The starting design is an antibody Fv that sits against a GCN5-related N-acetyltransferase from Eggerthellaceae, with both chains meeting a charged stretch of loop and helix. The structures and binding effects described here are all computed, not measured.

Target: MTCDPSTPTIREATQQDAAAIARLAEDAGMGTLTPRGTSYVALDGDRIVGFIRIVEAEGDRYVSPIVVDPQARRLGVGRALMQDARTRYGALLFVARGPAVPFYTALGCEQVERERISPDLGEDCDTCPDFAACRPVPMIYR

Starting design: VH: QVQLKQSDAELVKPGASVKISCKASGYNFTDRAMHWVKQKPEQGLDWIGYIYPKNDKTKYNEKFKDKVTLTADKSSSTASMHLNSLTSEDSAVYFCKRYIKDELYWGQGTTLTVSS VL: DILMTQSHKFMSTSVGDRVSITCKASQDVYRTLAWYQQKPGRSPKVLIYSASNRNTGVPDRFTGSGSGTDFTLTISNVQSEDLTDYFCQQSVPWPTTFGVGTKLELK

Predicted starting complex, target first:
């Protein structure tokens, strides 16, 4: 095991983090997040550079969503958030955007059938900003 | 054990309506979407849509949206598919199916014959 | 809609042989492809999910391969019970779509 000194610190979100989380979600094109699940923040020093929210549905755990600040986009923030959540919860289900599939595949995630994803989770392409880049792919991080 | 038991084969006249049911047992009916599939021998399978019994959310294949209505009855743990304005093109075997944990379960199928 | 094409409706083989059944998607479906076996009068049974993962209880003579648009189900050491129908399914966008099937029959 190697410890990268630039690896972000990850902790459960508190009420003080709510504004930063809301801003990250809005800047990523997501609306107001419902009060659901448990969020974890990635910190670079005192700055929140990303978050992940884990939602339980039907005995399964879902990443919904994961967001990394584009201006702090360094190698490893998304990986660190996913690995930390995997350690806490076991297997994680999610729906990736097509361009992100190579990232999740490299992390060791597998693709699953769309029917494996709860109707309460997952994106419908009919609601995306609709161009060829929006291709939702159901995945699991075992 | 999880079971999906479908209603018996139907023989109906063109223009009529029919209801095909799928009773779930061995598991909490509201916890998963129920999917429906149409199978014709030479045309393969078509996904029809799903109903989520928890909140009655539905999604339909555009191909079937004017033909099919999906419903769920929580008290009897039964999902139903209603087909209207039947034609010979509706003759097929219809399956309900459901993903439970890591396993996919299928009903036994219901054969619908629309006499032309 | 994504069209799933199985180029052979019928394939002839003998018990003990190795046979490969192909499936081609009209668009990239990544690795989100399943293979089903269906015997007459029965509901489909999942053999392979995620392009190459065998479902629980499926003999290791069944092997899935491929990604993107080109997929193959290979059956080594064909058994008499394997002489039935096989089809693929993509599950990336709605609607999920199926190949029309390949019937494996005795030479």
């Amino acid at each position: 095991m190697t410890c990268d000194p630039s690896t972000p610190t990850i902790r459960e979100a508190t009420q003080q983090d709510a504004a930063a989380i809301a801003r990250l979600a809005e800047d990523a094109g997501m609306g107001t997040l419902t009060p659901r699940g448990t969020s974890y923040v990635a910190l670079d020093g005192d700055r929140i550079v990303g978050f992940i929210r884990i939602v339980e549905a039907e005995g399964d755990r879902y990443v919904s969503p994961i967001v990394v600040d584009p201006q702090a986009r360094r190698l490893g923030v998304g990986r660190a958030l996913m690995q930390d959540a995997r350690t806490r919860y076991g297997a994680l289900l999610f729906v990736a955007r097509g361009p992100a599939v190579p990232f999740y595949t490299a992390l060791g995630c597998e693709q699953v059938e769309r029917e494996r994803i709860s109707p309460d989770l997952g994106e419908d392409c009919d609601t995306c900003p609709d161009f060829a880049a929006c291709r939702p792919v159901p995945m699991i991080y075992r | 054990q999880v079971q999906l038991k479908q209603s018996d084969a139907e023989l109906v006249k063109p223009g009529a309506s029919v209801k095909i049911s799928c009773k779930a047992s061995g598991y909490n009916f509201t916890d998963r979407a129920m999917h429906w599939v149409k199978q014709k021998p030479e045309q393969g399978l078509d996904w029809i849509g799903y109903i989520y019994p928890k909140n009655d959310k539905t999604k339909y294949n555009e191909k079937f949206k004017d033909k099919v209505t999906l419903t769920a009855d929580k008290s009897s743990s039964t999902a139903s598919m209603h087909l209207n304005s039947l034609t010979s093109e509706d003759s097929a075997v219809y399956f309900c199916k459901r993903y439970i944990k890591d396993e996919l379960y299928w009903g036994q199928g219901t054969t619908l014959t629309v006499s032309s | 809609d994504i069209l799933m094409t199985q180029s052979h409706k019928f394939m002839s083989t003998s018990v003990g042989d190795r046979v490969s059944i192909t499936c081609k998607a009209s668009q990239d479906v990544y690795r989100t492809l399943a293979w089903y076996q269906q015997k007459p009068g029965r509901s489909p049974k999942v053999l392979i999910y995620s392009a190459s993962n065998r479902n629980t209880g499926v003999p290791d003579r069944f092997t899935g391969s491929g990604s993107g648009t080109d997929f193959t189900l290979t059956i080594s050491n064909v058994q008499s019970e394997d002489l039935t129908d096989y089809f693929c399914q993509q599950s990336v966008p709605w609607p999920t779509t199926f190949g029309v099937g390949t019937k494996l029959e005795l030479k």

Numbering is sequential along each chain, without an antibody scheme. Binder residues are marked VH or VL, and unmarked numbered residues are the target's. VL lies along Gln111 to Arg114 and reaches a patch around Val101 and Val137. VH covers Pro119 and forms salt bridges with Asp60, Glu115, Arg116 and Asp120, among others. Each variant is made from the incumbent, the best design so far, and compared with it.

## Variant 1

Q: VH Asp102 forms a salt bridge with Arg116, and VL Thr32 hydrogen-bonds to Gln111. What happens with glutamate in place of VH Asp102 and tryptophan in place of VL Thr32?

A: The pair is strongly disfavored by the calculation. No reliable complex emerges. Tryptophan may be too bulky here, but neither substitution is tested alone.

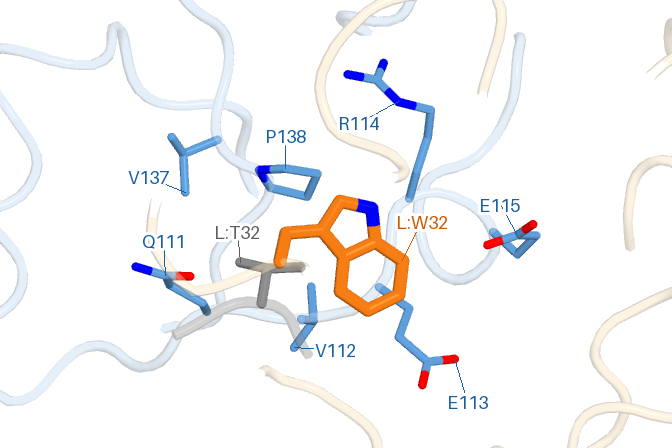
Tryptophan in place of VL Thr32 near Gln111, Glu113 and Pro138, with the old side chain gray, the new one orange and target residues blue. The close-ups each come from a single predicted structure, whose polar contacts are dashed; some don't hold up in repeat predictions, and the text doesn't count them.

## Variant 2

Q: What about tyrosine in place of VH Asp102, the partner of Arg116?

A: This is a large predicted loss. The binder's placement becomes uncertain, plausibly because a neutral ring cannot replace the charge pairing.

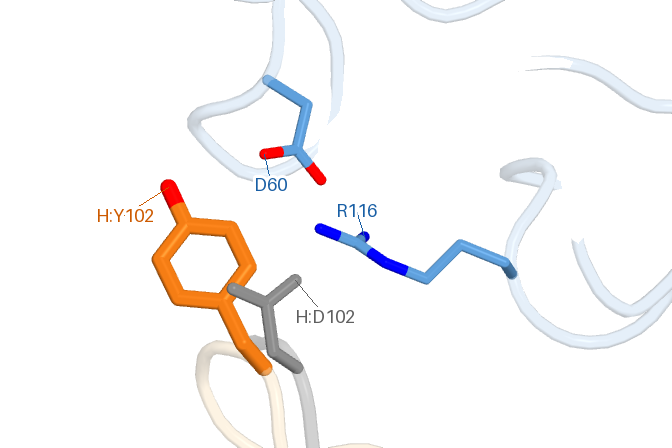
Tyrosine in place of VH Asp102, with Asp60 and Arg116.

## Variant 3

Q: VL Arg31 hydrogen-bonds to Gln111 through its own backbone. How does tyrosine fare in its place?

A: It is far inferior by the score, and the model settles on no clear pose. Tyrosine could make the same backbone bond, so the contacts do not explain this.

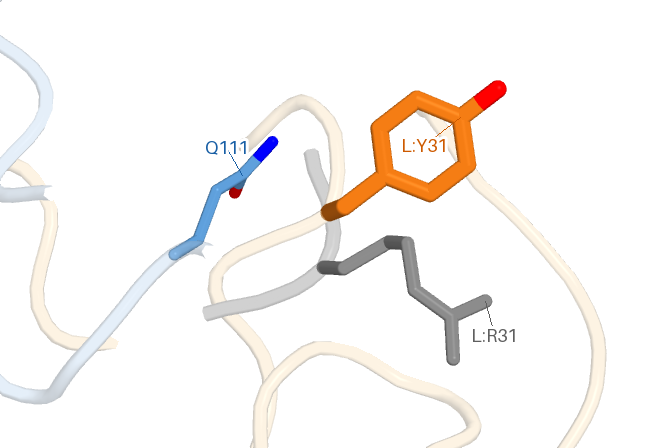
Tyrosine in place of VL Arg31, beside Gln111.

## Variant 4

Q: VH Tyr99 hydrogen-bonds to Glu113 and rests against Glu115 and Arg116. What follows from aspartate in its place, plus isoleucine in place of VL Arg31, by Gln111?

A: The combination is predicted to be harmful and yields no dependable structure. The target's glutamates may repel aspartate, though losing VL Arg31 could also matter.

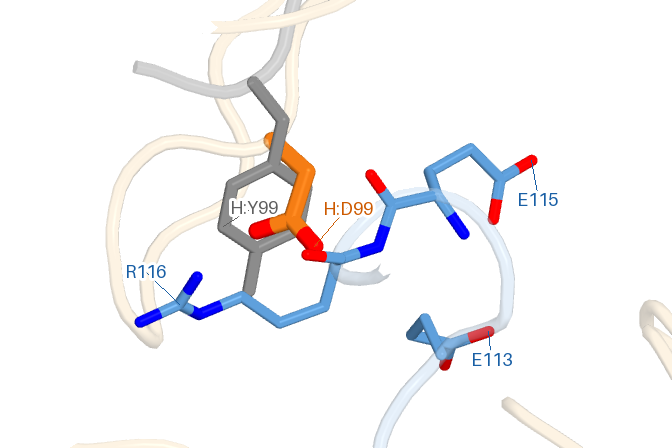
Aspartate in place of VH Tyr99, with Glu113, Glu115 and Arg116.

## Variant 5

Q: VL Tyr30 lies against Val101, Arg135 and Val137. What does isoleucine do in its place?

A: It brings a predicted loss, leaving the starting design as incumbent. The pose is unresolved, but a branched side chain probably covers this patch less well than a flat ring.

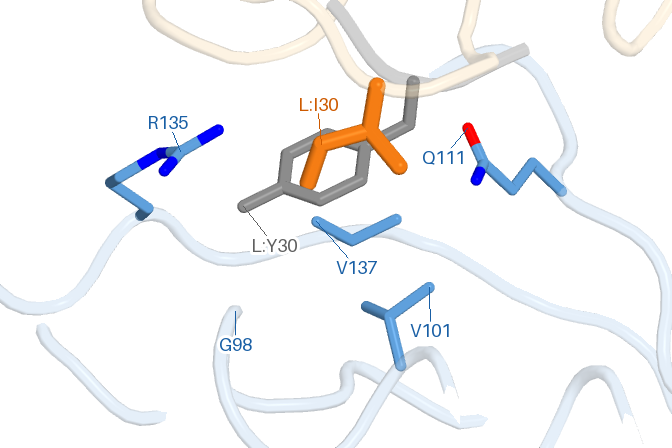
Isoleucine in place of VL Tyr30, with Val101, Arg135 and Val137.

## Variant 6

Q: Both the backbone and side chain of VL Thr32 hydrogen-bond to Gln111. How does valine in its place compare?

A: Valine is favored by the calculation and enters the incumbent. It nestles against Gln111, Glu113 and Pro138. Elsewhere, the VL Ser50 backbone gains a hydrogen bond to Glu113, while VH Tyr52 loses its bond to Asp120. Valine has threonine's shape with a methyl for the hydroxyl, so compact nonpolar packing seems to suit this spot.

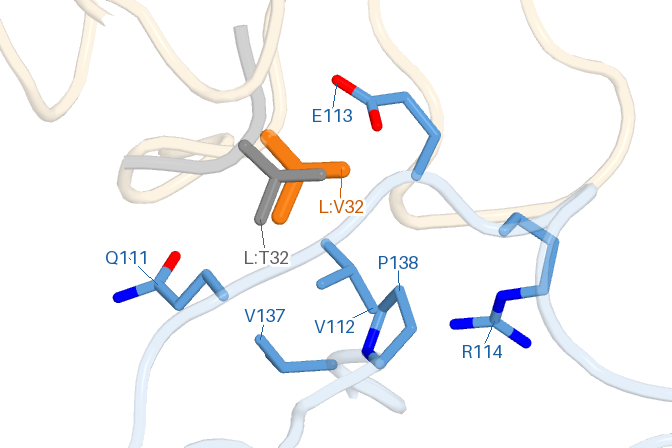
Valine in place of VL Thr32, with Gln111, Glu113 and Pro138.

## Variant 7

Q: VL Tyr30 now touches Gly98, Val101, Arg135 and Val137, while VL Trp94 leans on Arg114 and hydrogen-bonds to Glu123. What comes of phenylalanine in place of VL Tyr30 and tyrosine in place of VL Trp94?

A: The result is a predicted gain, and both are carried forward. Phenylalanine covers the same patch, suggesting the hydroxyl is dispensable, and tyrosine stays on Arg114 without the Glu123 bond. Hydrogen bonds return between VH Tyr99 and Glu113 and between the VL Ser91 and Arg114 backbones, and VH Lys101 pairs with Asp60. Smaller rings may let the interface settle, but the credit cannot be divided.

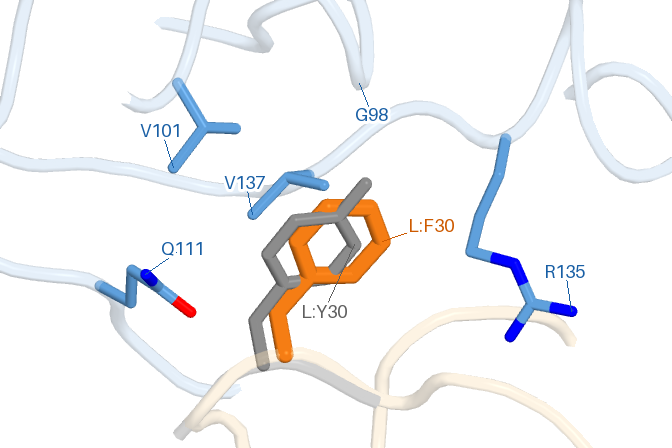
Phenylalanine in place of VL Tyr30, with Gly98, Val101, Arg135 and Val137.

## Variant 8

Q: VL Thr96 only grazes Glu115. What is the effect of histidine in its place?

A: Histidine is predicted to be very harmful. It reaches Arg114, but despite some new contacts elsewhere, VH Arg32 loses its hold on Glu58. The larger side chain may shift how the Fv sits.

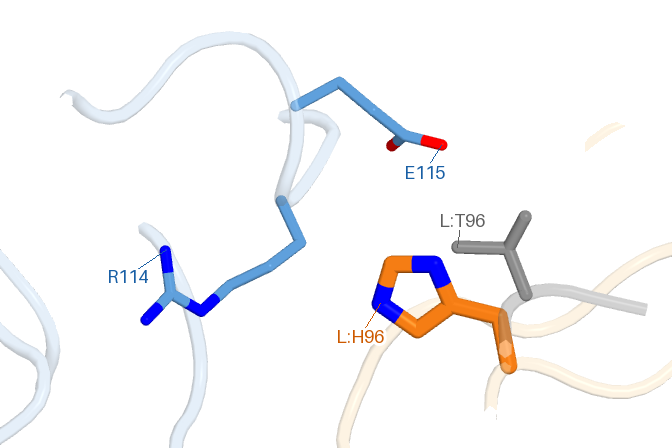
Histidine in place of VL Thr96, with Arg114 and Glu115.

## Variant 9

Q: VH Asp31 hardly meets Glu58, and VH Lys57 hydrogen-bonds to the Pro119 backbone. What about tyrosine in place of VH Asp31 and valine in place of VH Lys57?

A: They are predicted to be harmless but bring no advantage, so the incumbent stays. Tyrosine rests on Glu58, while valine has no lasting contact. The changes may offset each other, or both may matter little.

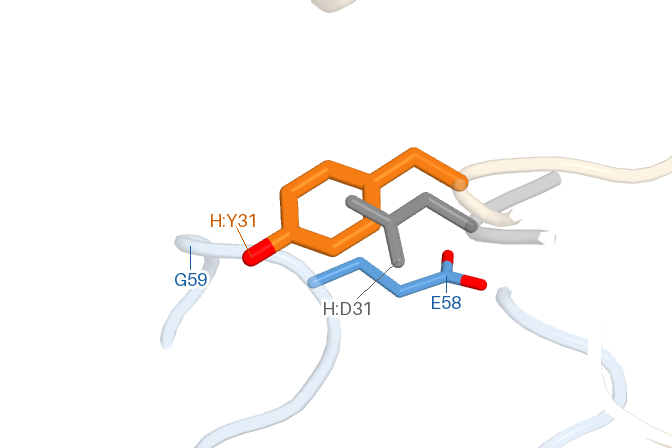
Tyrosine in place of VH Asp31, with Glu58 and Gly59.

## Variant 10

Q: VH Arg32 forms salt bridges with Glu58 and Asp60 and hydrogen-bonds to the Glu58 backbone, while VL Tyr94 lies on Arg114. How do lysine in place of VH Arg32 and glutamate in place of VL Tyr94 fare?

A: The calculation disfavors them. Lysine keeps only the Asp60 bridge, perhaps for want of arginine's broad hydrogen-bonding head. Glutamate still touches Arg114 but comes near the negative Asp126. Either could account for the loss.

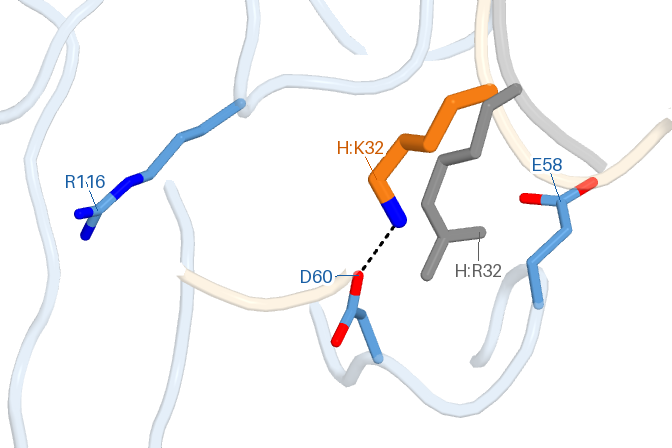
Lysine in place of VH Arg32, with Glu58, Asp60 and Arg116.

## Variant 11

Q: VL Ser91 touches Glu113 and pairs backbone to backbone with Arg114. What happens with lysine in its place?

A: A large predicted loss follows. Lysine forms salt bridges with Glu113 and Glu115, but the backbone bond disappears, and VH Arg32 and VH Tyr52 lose contacts with Glu58. Fitting a long side chain here apparently costs more than the charge pairing returns.

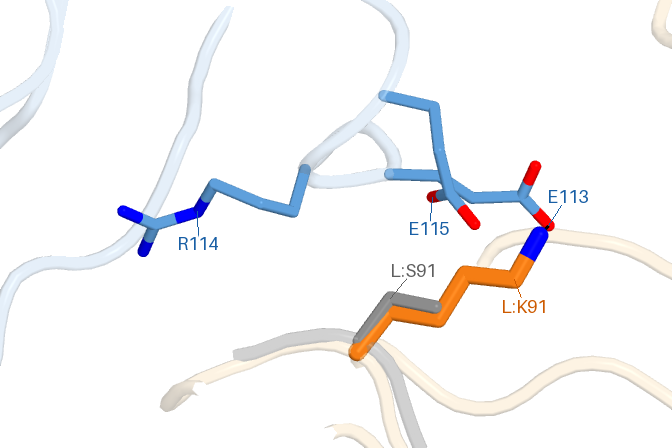
Lysine in place of VL Ser91, with Glu113, Arg114 and Glu115.

## Variant 12

Q: The ring of VL Tyr94 rests on Arg114. How does arginine in its place compare?

A: It is inferior by the score. Arginine bridges to Glu123 and Asp126 but puts positive charge beside Arg114, and VH Tyr99 and VL Ser91 lose contacts with Glu113. Together with the glutamate variant, this suggests that a neutral ring suits these mixed charges best.

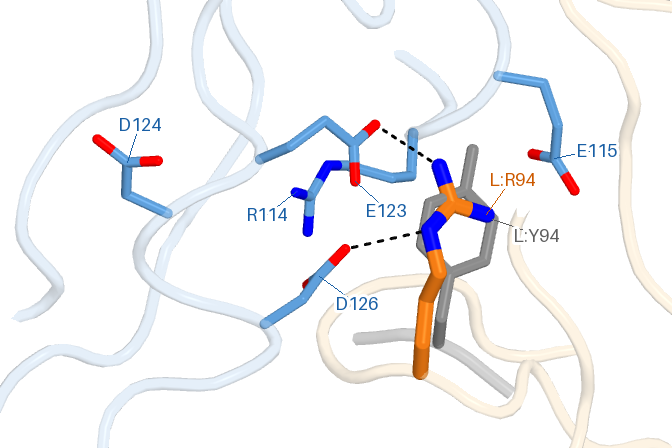
Arginine in place of VL Tyr94, with Arg114, Glu123 and Asp126.

## Variant 13

Q: VH Arg32 holds Glu58 and Asp60, while VL Val92 touches Arg135 and makes a backbone hydrogen bond to Arg114. What follows from asparagine in place of VH Arg32 and aspartate in place of VL Val92?

A: The calculation heavily disfavors the pair and finds no trustworthy pose. Lost salt bridges or a poorly accommodated new charge could be responsible.

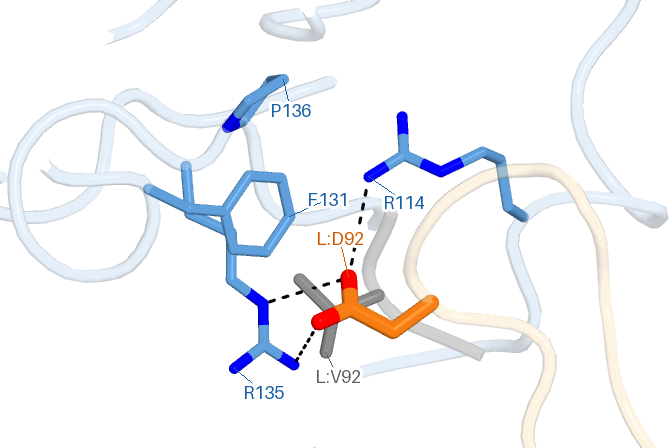
Aspartate in place of VL Val92, with Arg114 and Arg135.

## Variant 14

Q: VL Tyr49, in the framework, just brushes Glu113. What does arginine do in its place?

A: It is predicted to be helpful and joins the incumbent. Arginine forms a salt bridge with Glu113, which seems to outweigh what is lost: the VH Tyr99 hydrogen bond and VL Val32 packing at that glutamate, and a VL Asp28 backbone bond to Arg135.

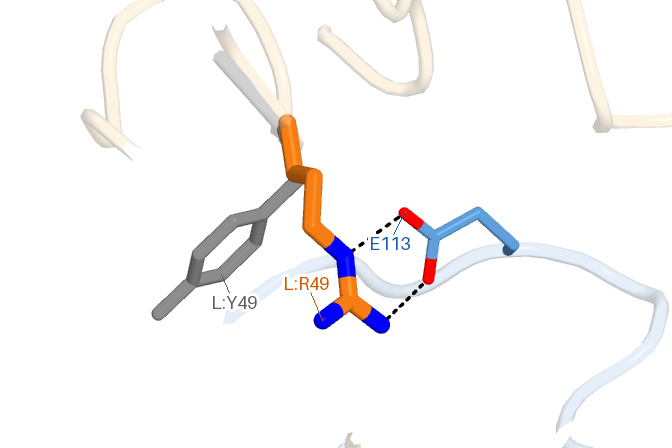
Arginine in place of VL Tyr49, beside Glu113.

## Variant 15

Q: VH Asp31 is at the edge of contact with Glu58. What about glutamate in its place?

A: It is about level by the score and is not kept. The longer side chain reaches Glu58 and VL Asp28 regains its Arg135 bond, while VH Asn55 loses its bond to Asp120. The position appears tolerant.

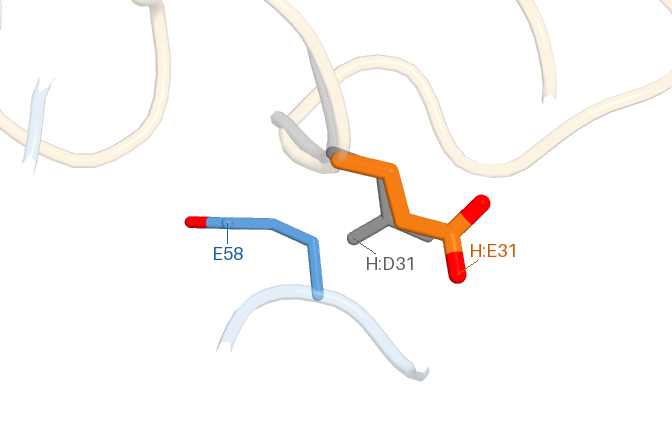
Glutamate in place of VH Asp31, beside Glu58.

## The best design and what the target wants

The best design is variant 14, far superior to the start by the score. It carries VL Phe30, VL Val32, VL Arg49 and VL Tyr94, with VH unchanged.

Final design: VH: QVQLKQSDAELVKPGASVKISCKASGYNFTDRAMHWVKQKPEQGLDWIGYIYPKNDKTKYNEKFKDKVTLTADKSSSTASMHLNSLTSEDSAVYFCKRYIKDELYWGQGTTLTVSS VL: DILMTQSHKFMSTSVGDRVSITCKASQDVFRVLAWYQQKPGRSPKVLIRSASNRNTGVPDRFTGSGSGTDFTLTISNVQSEDLTDYFCQQSVPYPTTFGVGTKLELK

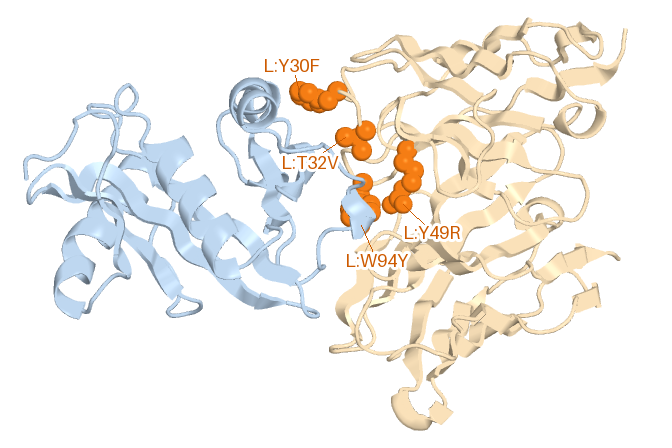
The final complex, with the target pale blue, the binder pale orange and side chains that differ from the start as orange spheres.

The predictions favor aromatic rings at VL 30, over the Val101 and Val137 patch, and at VL 94, against Arg114. They favor compact residues elsewhere in VL: valine at VL 32, threonine at VL 96, and serine at VL 91, whose backbone bonds to Arg114 alongside that of VL Val92. Arginine is preferred at VL 31, for unclear reasons.

The favored charges are arginine at VL 49 for Glu113, aspartate at VH 102 for Arg116 and, judging only from paired substitutions, arginine at VH 32 for Glu58 and Asp60. The modelled interface also retains VH Tyr99 and the untested VH Lys97 at Glu115, and the untested VH Tyr50 and VH Tyr52 over Pro119.

The calculation argues against bulk at VL 91 and VL 96, charge at VL 94, and removing the ring at VL 30. Even a new salt bridge can come with a predicted loss when backbone pairing is disturbed or a like charge sits nearby.